# Side-chain changes in a minibinder for a Bacillales methyltransferase

The target is a class I SAM-dependent methyltransferase from Bacillales, and the starting design is a 65-residue minibinder. Structures and outcomes here are computed rather than measured, so every verdict on binding is a prediction from a modeled interface.

Target sequence: MYKFYIERETDLLVRPQKLLHIAPEKNLREWLKEYPNIAYTCGDLMPQDSEMERVDLTAMPYADATFDAVICSHVLEHVIEDHKAMGEIYRVLKPNGWSILQVPIALNFEEILEDPAVTSPQARKEHFGQDDHVRIYNRKGFVSRLEAAGFHVILFNLAEKYGVEEANLYGLSEKDMLYIGAKQIVPAP

Starting design: MSEKEKFRLYQKYFREFKRAIKRAERGEIDREELRRELERLKKEAEKRGIEFDFSDFSDEIAGLL

Predicted starting complex, target first:
């Protein structure tokens, strides 16, 4: 879905772009690096190689309005202070910049569920970066937290826009969404 | 179902999804076996009242395809 969205819904591959890729997936990282127009930066809280920067999403080492795009997937559900991370992603985006902000969504939950075992500032710091989820997002709650950080949220539904047969090639259904956080000057309907 | 039970079941199924993907990355199961296992886990979770958005795994699956 990410490659499909990037190729068909963005100009990331065809214009000079600064991209931040957090916790980069191997295949997506290798593919994006094929494009010399992309000033590619990647980071992780625990870097796995010398090309990755050490990045704490709650306090990123980048100036305001640095990147045209941010990709951050499979991270926010592990971050205790997700509002700080969302605020930092918003801060480092240029005006009219966008981000792919993906987390597992529980489709039939009425609210976000927080892990009750993570209640103190010290426990929160110790839990950060572990494999266990500290939170389960529902759709409305995730969108609302992103909106509170300043994003205009776009739900990209591949099945709705390109048909169910196309979505099925990627193992997707009508219920599956890509979550886009845009730093828009002018809201889109 | 209580919030504690919802959280536990969610974590259970998410770990099983992650495990299936890791097995495919290691070549222990092929692309079609992975698709069947993820679908089986999704249906099992739905029977227990948990519905997931799988878009988080879409590019991992594509990378194995």
């Amino acid at each position: 879905m990410y490659k499909f969205y990037i190729e068909r819904e963005t100009d990331l591959l065809v214009r000079p772009q600064k991209l931040l890729h957090i916790a980069p997936e191997k295949n997506l990282r290798e593919w994006l690096k094929e494009y010399p127009n992309i000033a590619y930066t990647c980071g992780d809280l625990m870097p796995q190689d010398s090309e990755m920067e050490r990045v704490d999403l709650t306090a990123m080492p980048y100036a305001d309005a640095t990147f045209d795009a941010v990709i951050c997937s499979h991270v926010l559900e592990h971050v205790i202070e997700d509002h700080k991370a969302m605020g930092e992603i918003y801060r480092v985006l240029k005006p009219n910049g966008w981000s792919i902000l993906q987390v597992p969504i529980a489709l039939n939950f009425e609210e976000i569920l927080e892990d009750p075992a993570v209640t103190s500032p010290q426990a929160r710091k110790e839990h950060f970066g572990q494999d266990d989820h500290v939170r389960i997002y529902n759709r409305k709650g995730f969108v609302s937290r992103l909106e509170a950080a300043g994003f205009h949220v776009i739900l990209f539904n591949l099945a709705e826009k390109y048909g169910v047969e196309e979505a099925n090639l990627y193992g997707l259904s009508e219920k599956d969404m890509l979550y886009i956080g845009a730093k828009q000057i002018v809201p889109a309907p | 179902m209580s919030e504690k039970e919802k959280f536990r079941l969610y974590q259970k199924y998410f770990r099983e999804f992650k495990r299936a993907i890791k097995r495919a990355e290691r070549g222990e199961i092929d692309r079609e076996e992975l698709r069947r296992e993820l679908e089986r886990l999704k249906k099992e979770a739905e029977k227990r009242g948990i519905e997931f958005d799988f878009s988080d795994f879409s590019d991992e699956i594509a990378g194995l395809l």

The binder sits mostly against target loops. Its first helix lies across target Pro104, Phe109, Leu113 and the stretch from Asp132 to Ile136. A binder loop runs alongside target Gln102 to Asn108, and the third helix reaches the target's N-terminus.

Each mutant makes one change to the current lead, the best design so far, and is compared with it.

## D56V

Binder loop residue Asp56 rests against target His74, Val103 and Pro104, and its backbone hydrogen-bonds to His74. What does valine do here?

Prediction: Binding is predicted to improve greatly, and this mutant becomes the current lead. Val56 packs on the same residues plus target Gln102, while binder Phe54 gains contact with target Pro104. This partly nonpolar site probably suits a small hydrophobic group better than a carboxylate, which is costly to bury.

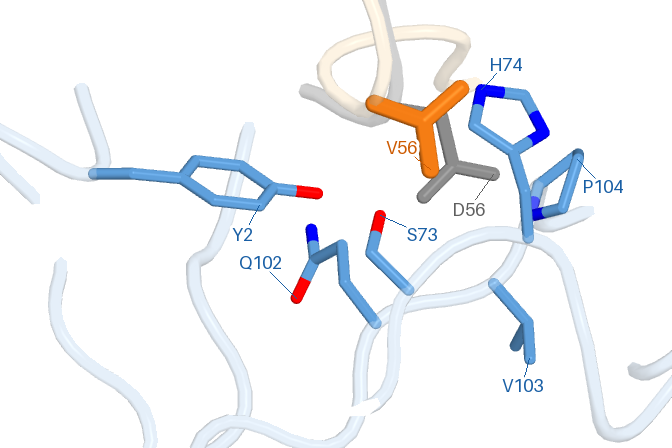
D56V beside target His74, Gln102, Val103 and Pro104, with the old side chain gray, the new one orange and target residues blue. Only one of the repeated predictions is pictured each time, with dashes for its possible hydrogen bonds; a bond that most other predictions lack is treated as absent in the text.

## Y10F

In the current lead's first helix, Tyr10 contacts target Pro104, Ile105, Ala106 and Ile136 and hydrogen-bonds to the Pro104 backbone. What happens when phenylalanine removes its hydroxyl?

Prediction: Predicted binding is improved, so Y10F joins D56V in the current lead. Phe10 gives up the hydrogen bond but keeps the packing and adds target Phe109. Elsewhere, binder Glu51 gains a salt bridge with target Lys175. The hydrophobic patch seems to prefer a fully nonpolar ring.

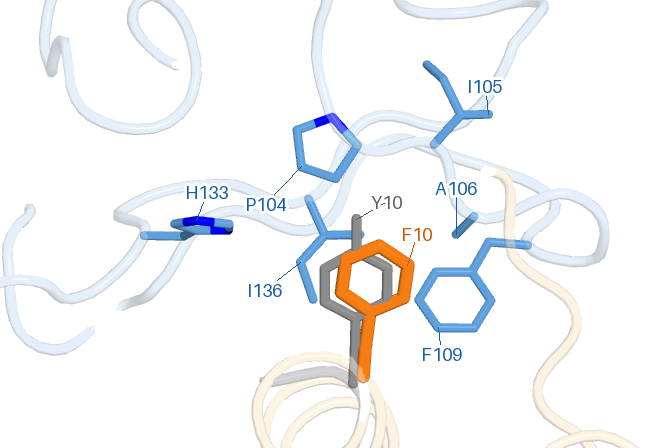
Y10F among target Pro104, Ile105, Ala106, Phe109 and Ile136.

## S55G

Ser55, in the binder loop, hydrogen-bonds to target Gln102 and the Met177 backbone and touches Asp176. How does glycine compare?

Prediction: The change is computed to be unfavorable and is dropped. Gly55 offers only a backbone hydrogen bond to Gln102. Losing the hydroxyl and adding flexibility probably loosens the loop, despite new contacts made by binder Asp53.

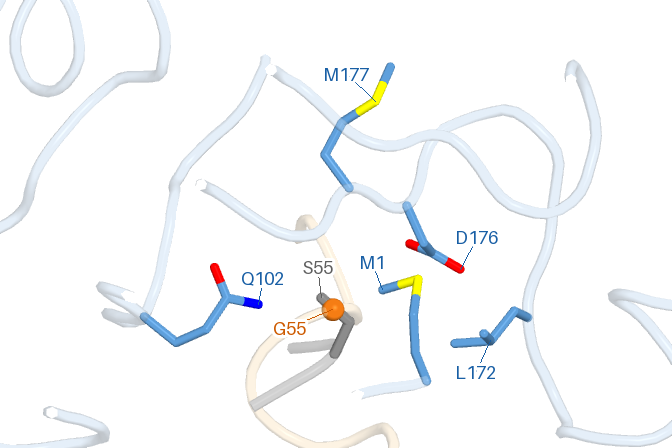
S55G near target Gln102, Asp176 and Met177.

## K42R

Lys42, on the binder's second helix, only grazes target Gly171 and Asp176. What is the effect of arginine?

Prediction: Predicted binding is essentially unchanged, and lysine stays. Arg42 makes no lasting contact with the target, suggesting that this position is peripheral.

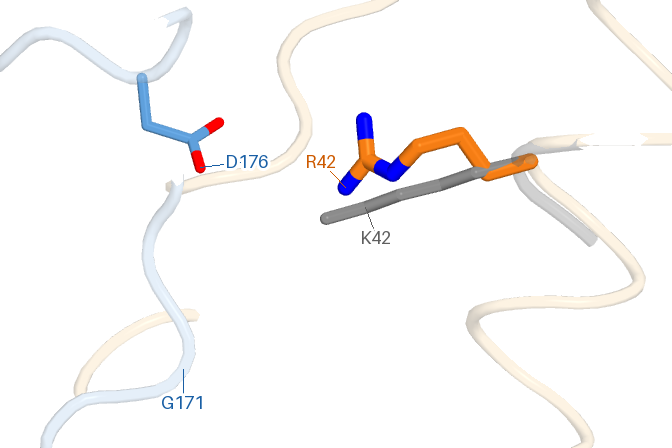
K42R with target Gly171 and Asp176.

## D59S

From the binder's third helix, Asp59 hydrogen-bonds to the backbone of target Met1, Tyr2 and Lys3 and leans on Tyr2. How does serine fare?

Prediction: Predicted binding is reduced, so aspartate is retained. Ser59 still touches Tyr2 but trades the backbone bonds for a hydrogen bond to target Glu25. A carboxylate can accept hydrogen bonds from several backbone NH groups at once, which a short hydroxyl probably cannot match.

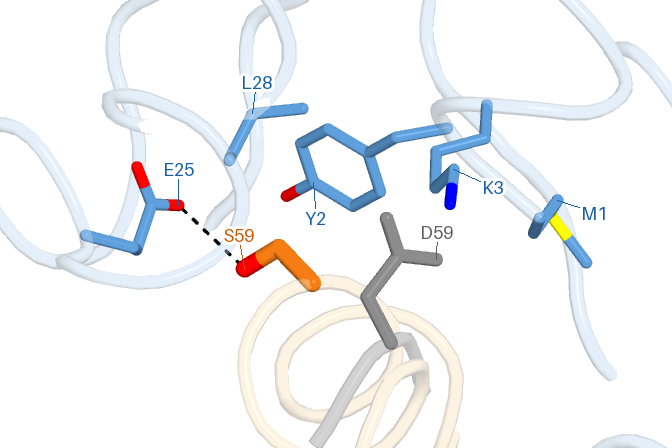
D59S beside target Met1, Tyr2, Lys3 and Glu25.

## F54V

The ring of binder loop residue Phe54 lies on target Pro104. What follows from replacing it with valine?

Prediction: Valine is predicted to impair binding and is not adopted. Val54 makes a backbone hydrogen bond to target Asp176 but no longer packs on Pro104, and binder Phe14 loses contact with target His74. The smaller side chain likely leaves this region less well filled.

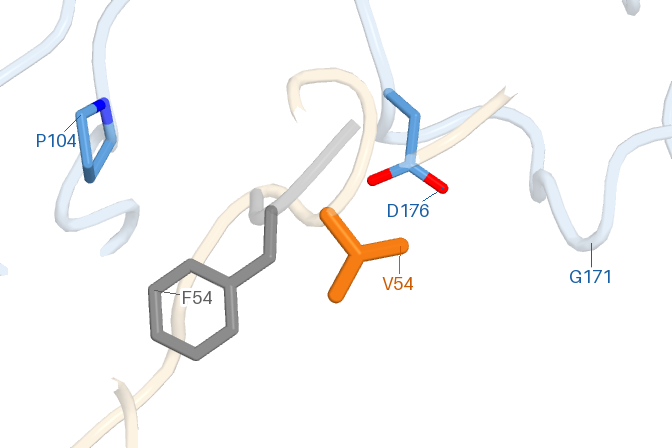
F54V with target Pro104, Gly171 and Asp176.

## A62S

Ala62, in the binder's third helix, sits against target Tyr170. What does serine's added hydroxyl do?

Prediction: Computed binding stays about level, and the current lead stands. Ser62 touches Tyr170 too, with no new hydrogen bond to the target, so either small residue appears to fit.

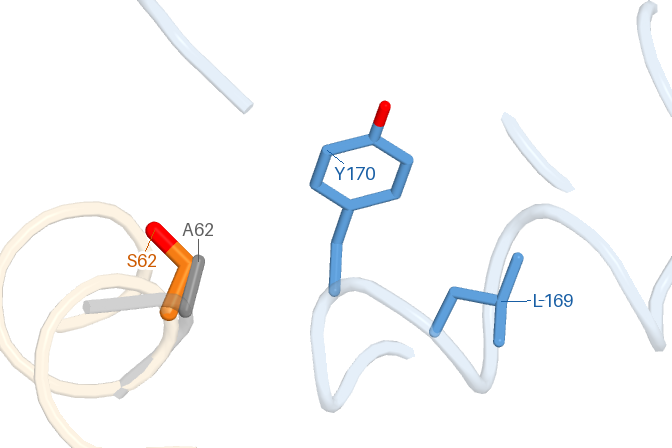
A62S next to target Leu169 and Tyr170.

## F10K

Phe10 of the binder's first helix contacts target Pro104, Ile105, Ala106, Phe109 and Ile136. How does lysine behave there?

Prediction: Predicted binding is sharply reduced, and phenylalanine remains. The mutant cannot be placed reliably on the target, so its contacts are uncertain. A charge in this hydrophobic patch is probably very costly, consistent with the least polar residue tried, phenylalanine, doing best.

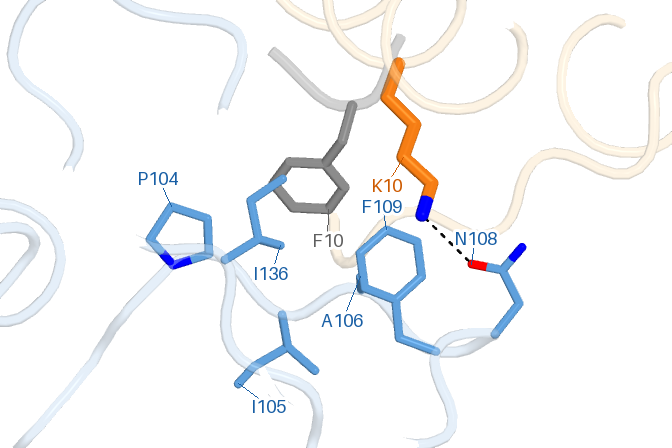
F10K with target Pro104, Ile105, Ala106, Phe109 and Ile136.

## F7W

Phe7, also in the first helix, packs against target Leu113, Asp115, Val134, Arg135 and Ile136. What does the larger tryptophan bring?

Prediction: The change is computed to be roughly neutral and is not carried forward. Trp7 keeps these partners and reaches target Glu114 and His133 as well. The site seems to accept either ring, and the contacts do not explain why the extra reach brings no gain.

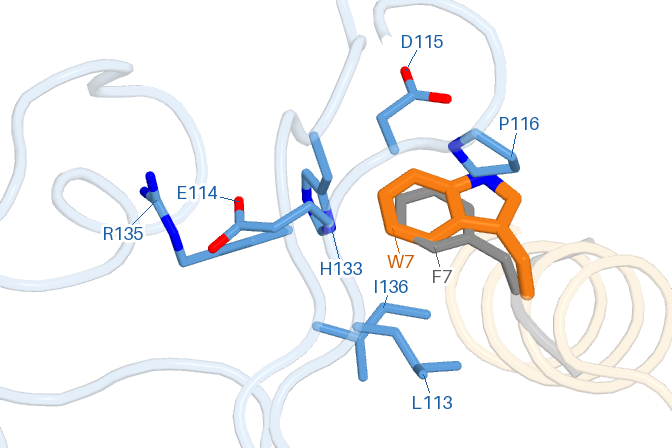
F7W among target Leu113, Glu114, Asp115, His133, Arg135 and Ile136.

## Q11E

Gln11, on the binder's first helix, touches and hydrogen-bonds to target His133. What happens with negatively charged glutamate?

Prediction: Predicted binding hardly moves, so glutamine stays. Glu11 preserves both interactions, suggesting that shape and hydrogen bonding matter more here than charge.

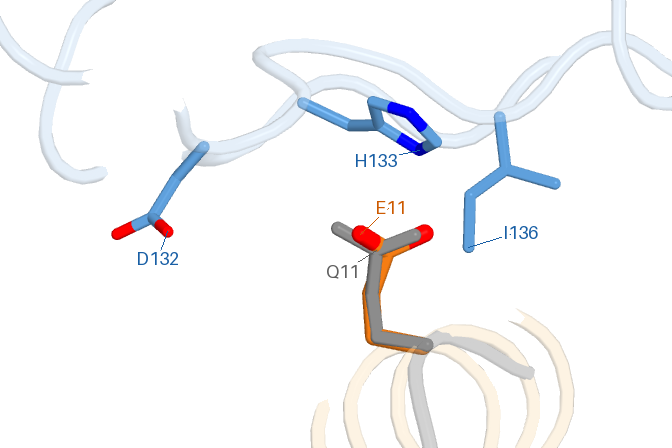
Q11E beside target Asp132, His133 and Ile136.

## E3K

At the start of the binder's first helix, Glu3 rests on target Leu113, close to the like charge of target Glu111. What does reversing its charge with lysine do?

Prediction: Binding is predicted to be about the same, leaving the current lead in place. Lys3 forms a salt bridge with Glu111 and still touches Leu113. Water probably screens charges at this edge, making both repulsion and attraction weak.

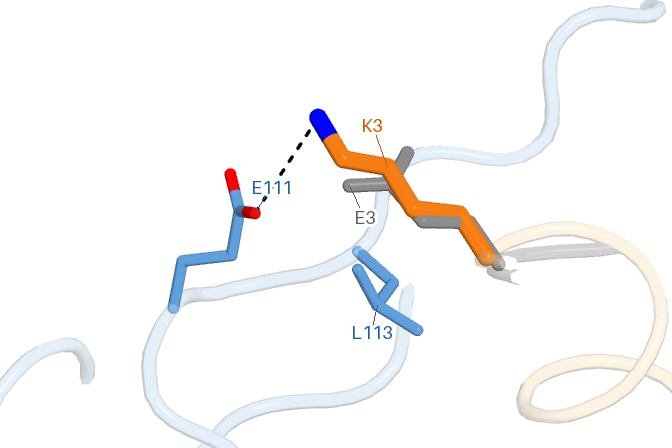
E3K with target Glu111 and Leu113.

## R15K

Arg15, in the binder's first helix, forms a salt bridge with target Asp132. How does lysine compare?

Prediction: Predicted binding is effectively unchanged, and arginine is kept. Lys15 makes the same salt bridge, so either positive group seems to serve.

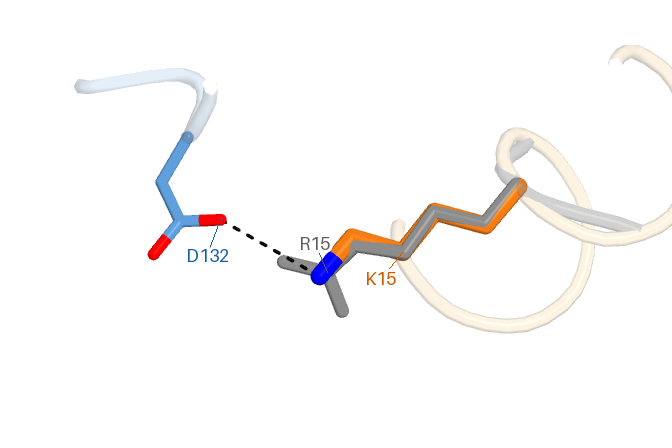
R15K with target Asp132.

## D53W

Binder loop residue Asp53 makes a backbone-to-backbone hydrogen bond with target Ile105 and hydrogen-bonds to the Met177 backbone. It also touches target Leu107 and the similarly charged Asp176. What is the effect of tryptophan?

Prediction: The change is computed to be strongly unfavorable and is discarded. Trp53 keeps the Ile105 bond and the packing, but loses the Met177 bond and instead contacts and hydrogen-bonds to target Lys175. Binder Phe14, Ser55 and Ser58 also lose contacts. The bulky ring probably disturbs the surrounding fit, outweighing any relief of charge repulsion.

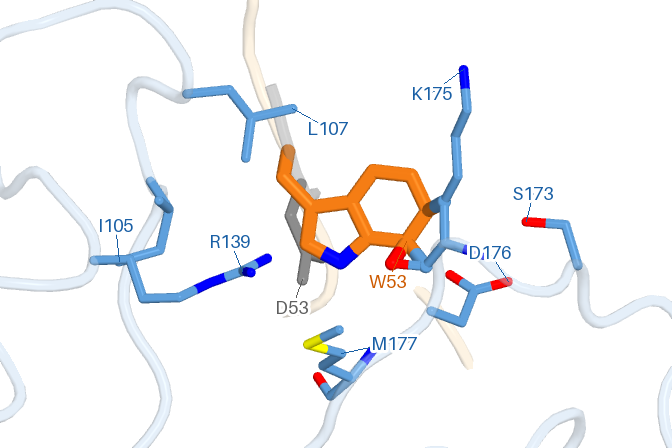
D53W among target Ile105, Leu107, Lys175, Asp176 and Met177.

## K6R

Lys6, in the binder's first helix, lies across target Phe109 and Leu113. How does arginine fare?

Prediction: There is no clear shift in predicted binding, and lysine remains. Arg6 touches Phe109 but not Leu113, which suggests the lost contact contributes little.

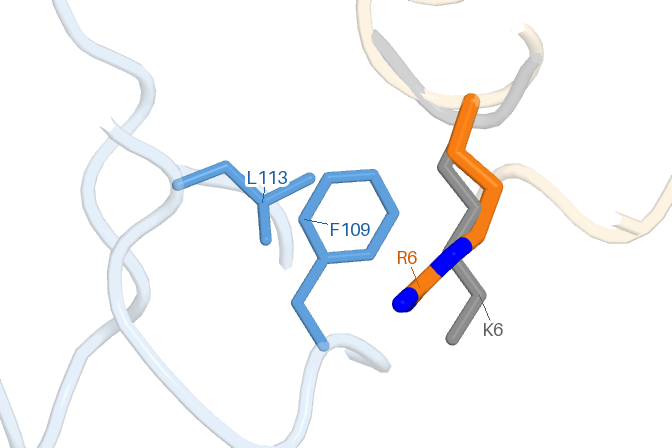
K6R beside target Phe109 and Leu113.

## E3R

The current lead still has Glu3, against target Leu113 and near Glu111. What does arginine do in its place?

Prediction: This change is computed to be about neutral and is not adopted. Like lysine, Arg3 pairs with Glu111 and packs on Leu113, again suggesting that charge matters little here.

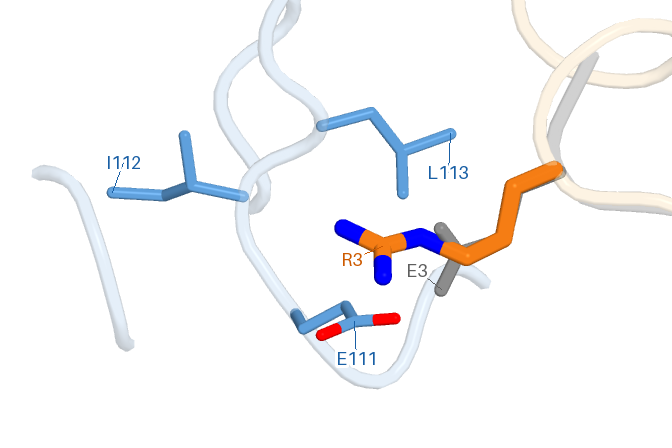
E3R with target Glu111, Ile112 and Leu113.

## The final design

The best design carries D56V and Y10F. Its predicted binding is greatly improved over the start, and its interface is modeled with confidence.

Final sequence: MSEKEKFRLFQKYFREFKRAIKRAERGEIDREELRRELERLKKEAEKRGIEFDFSVFSDEIAGLL

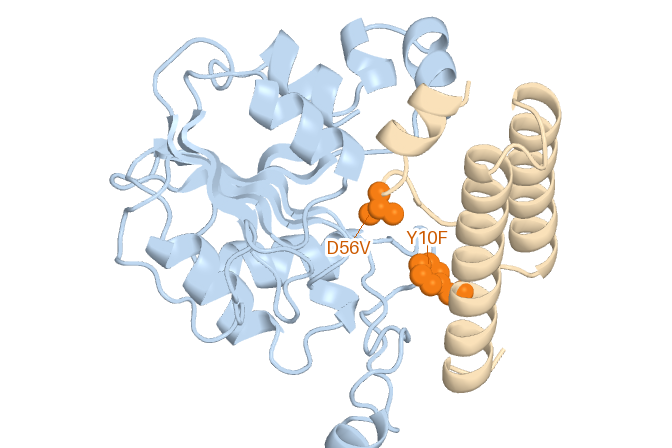
The whole final complex, with the target pale blue, the binder pale orange and side chains that differ from the start as orange spheres.

## What this target wants from a binder

The predictions favor nonpolar packing around target Pro104: valine at binder position 56, phenylalanine at 10 and a large ring at 54. Either phenylalanine or tryptophan suits position 7.

Around that core, they favor compact polar residues that hydrogen-bond to the target's backbone: binder Asp53 and Ser55 at target Met177, and binder Asp59 at the target's N-terminus. Binder positions 3, 6, 11, 15, 42 and 62 tolerate the changes tried without predicted gain, even when a salt bridge is added.

The predictions argue against charge at binder positions 10 and 56, bulk at 53, a smaller side chain at 54, and removing the hydroxyl at 55 or the carboxylate at 59.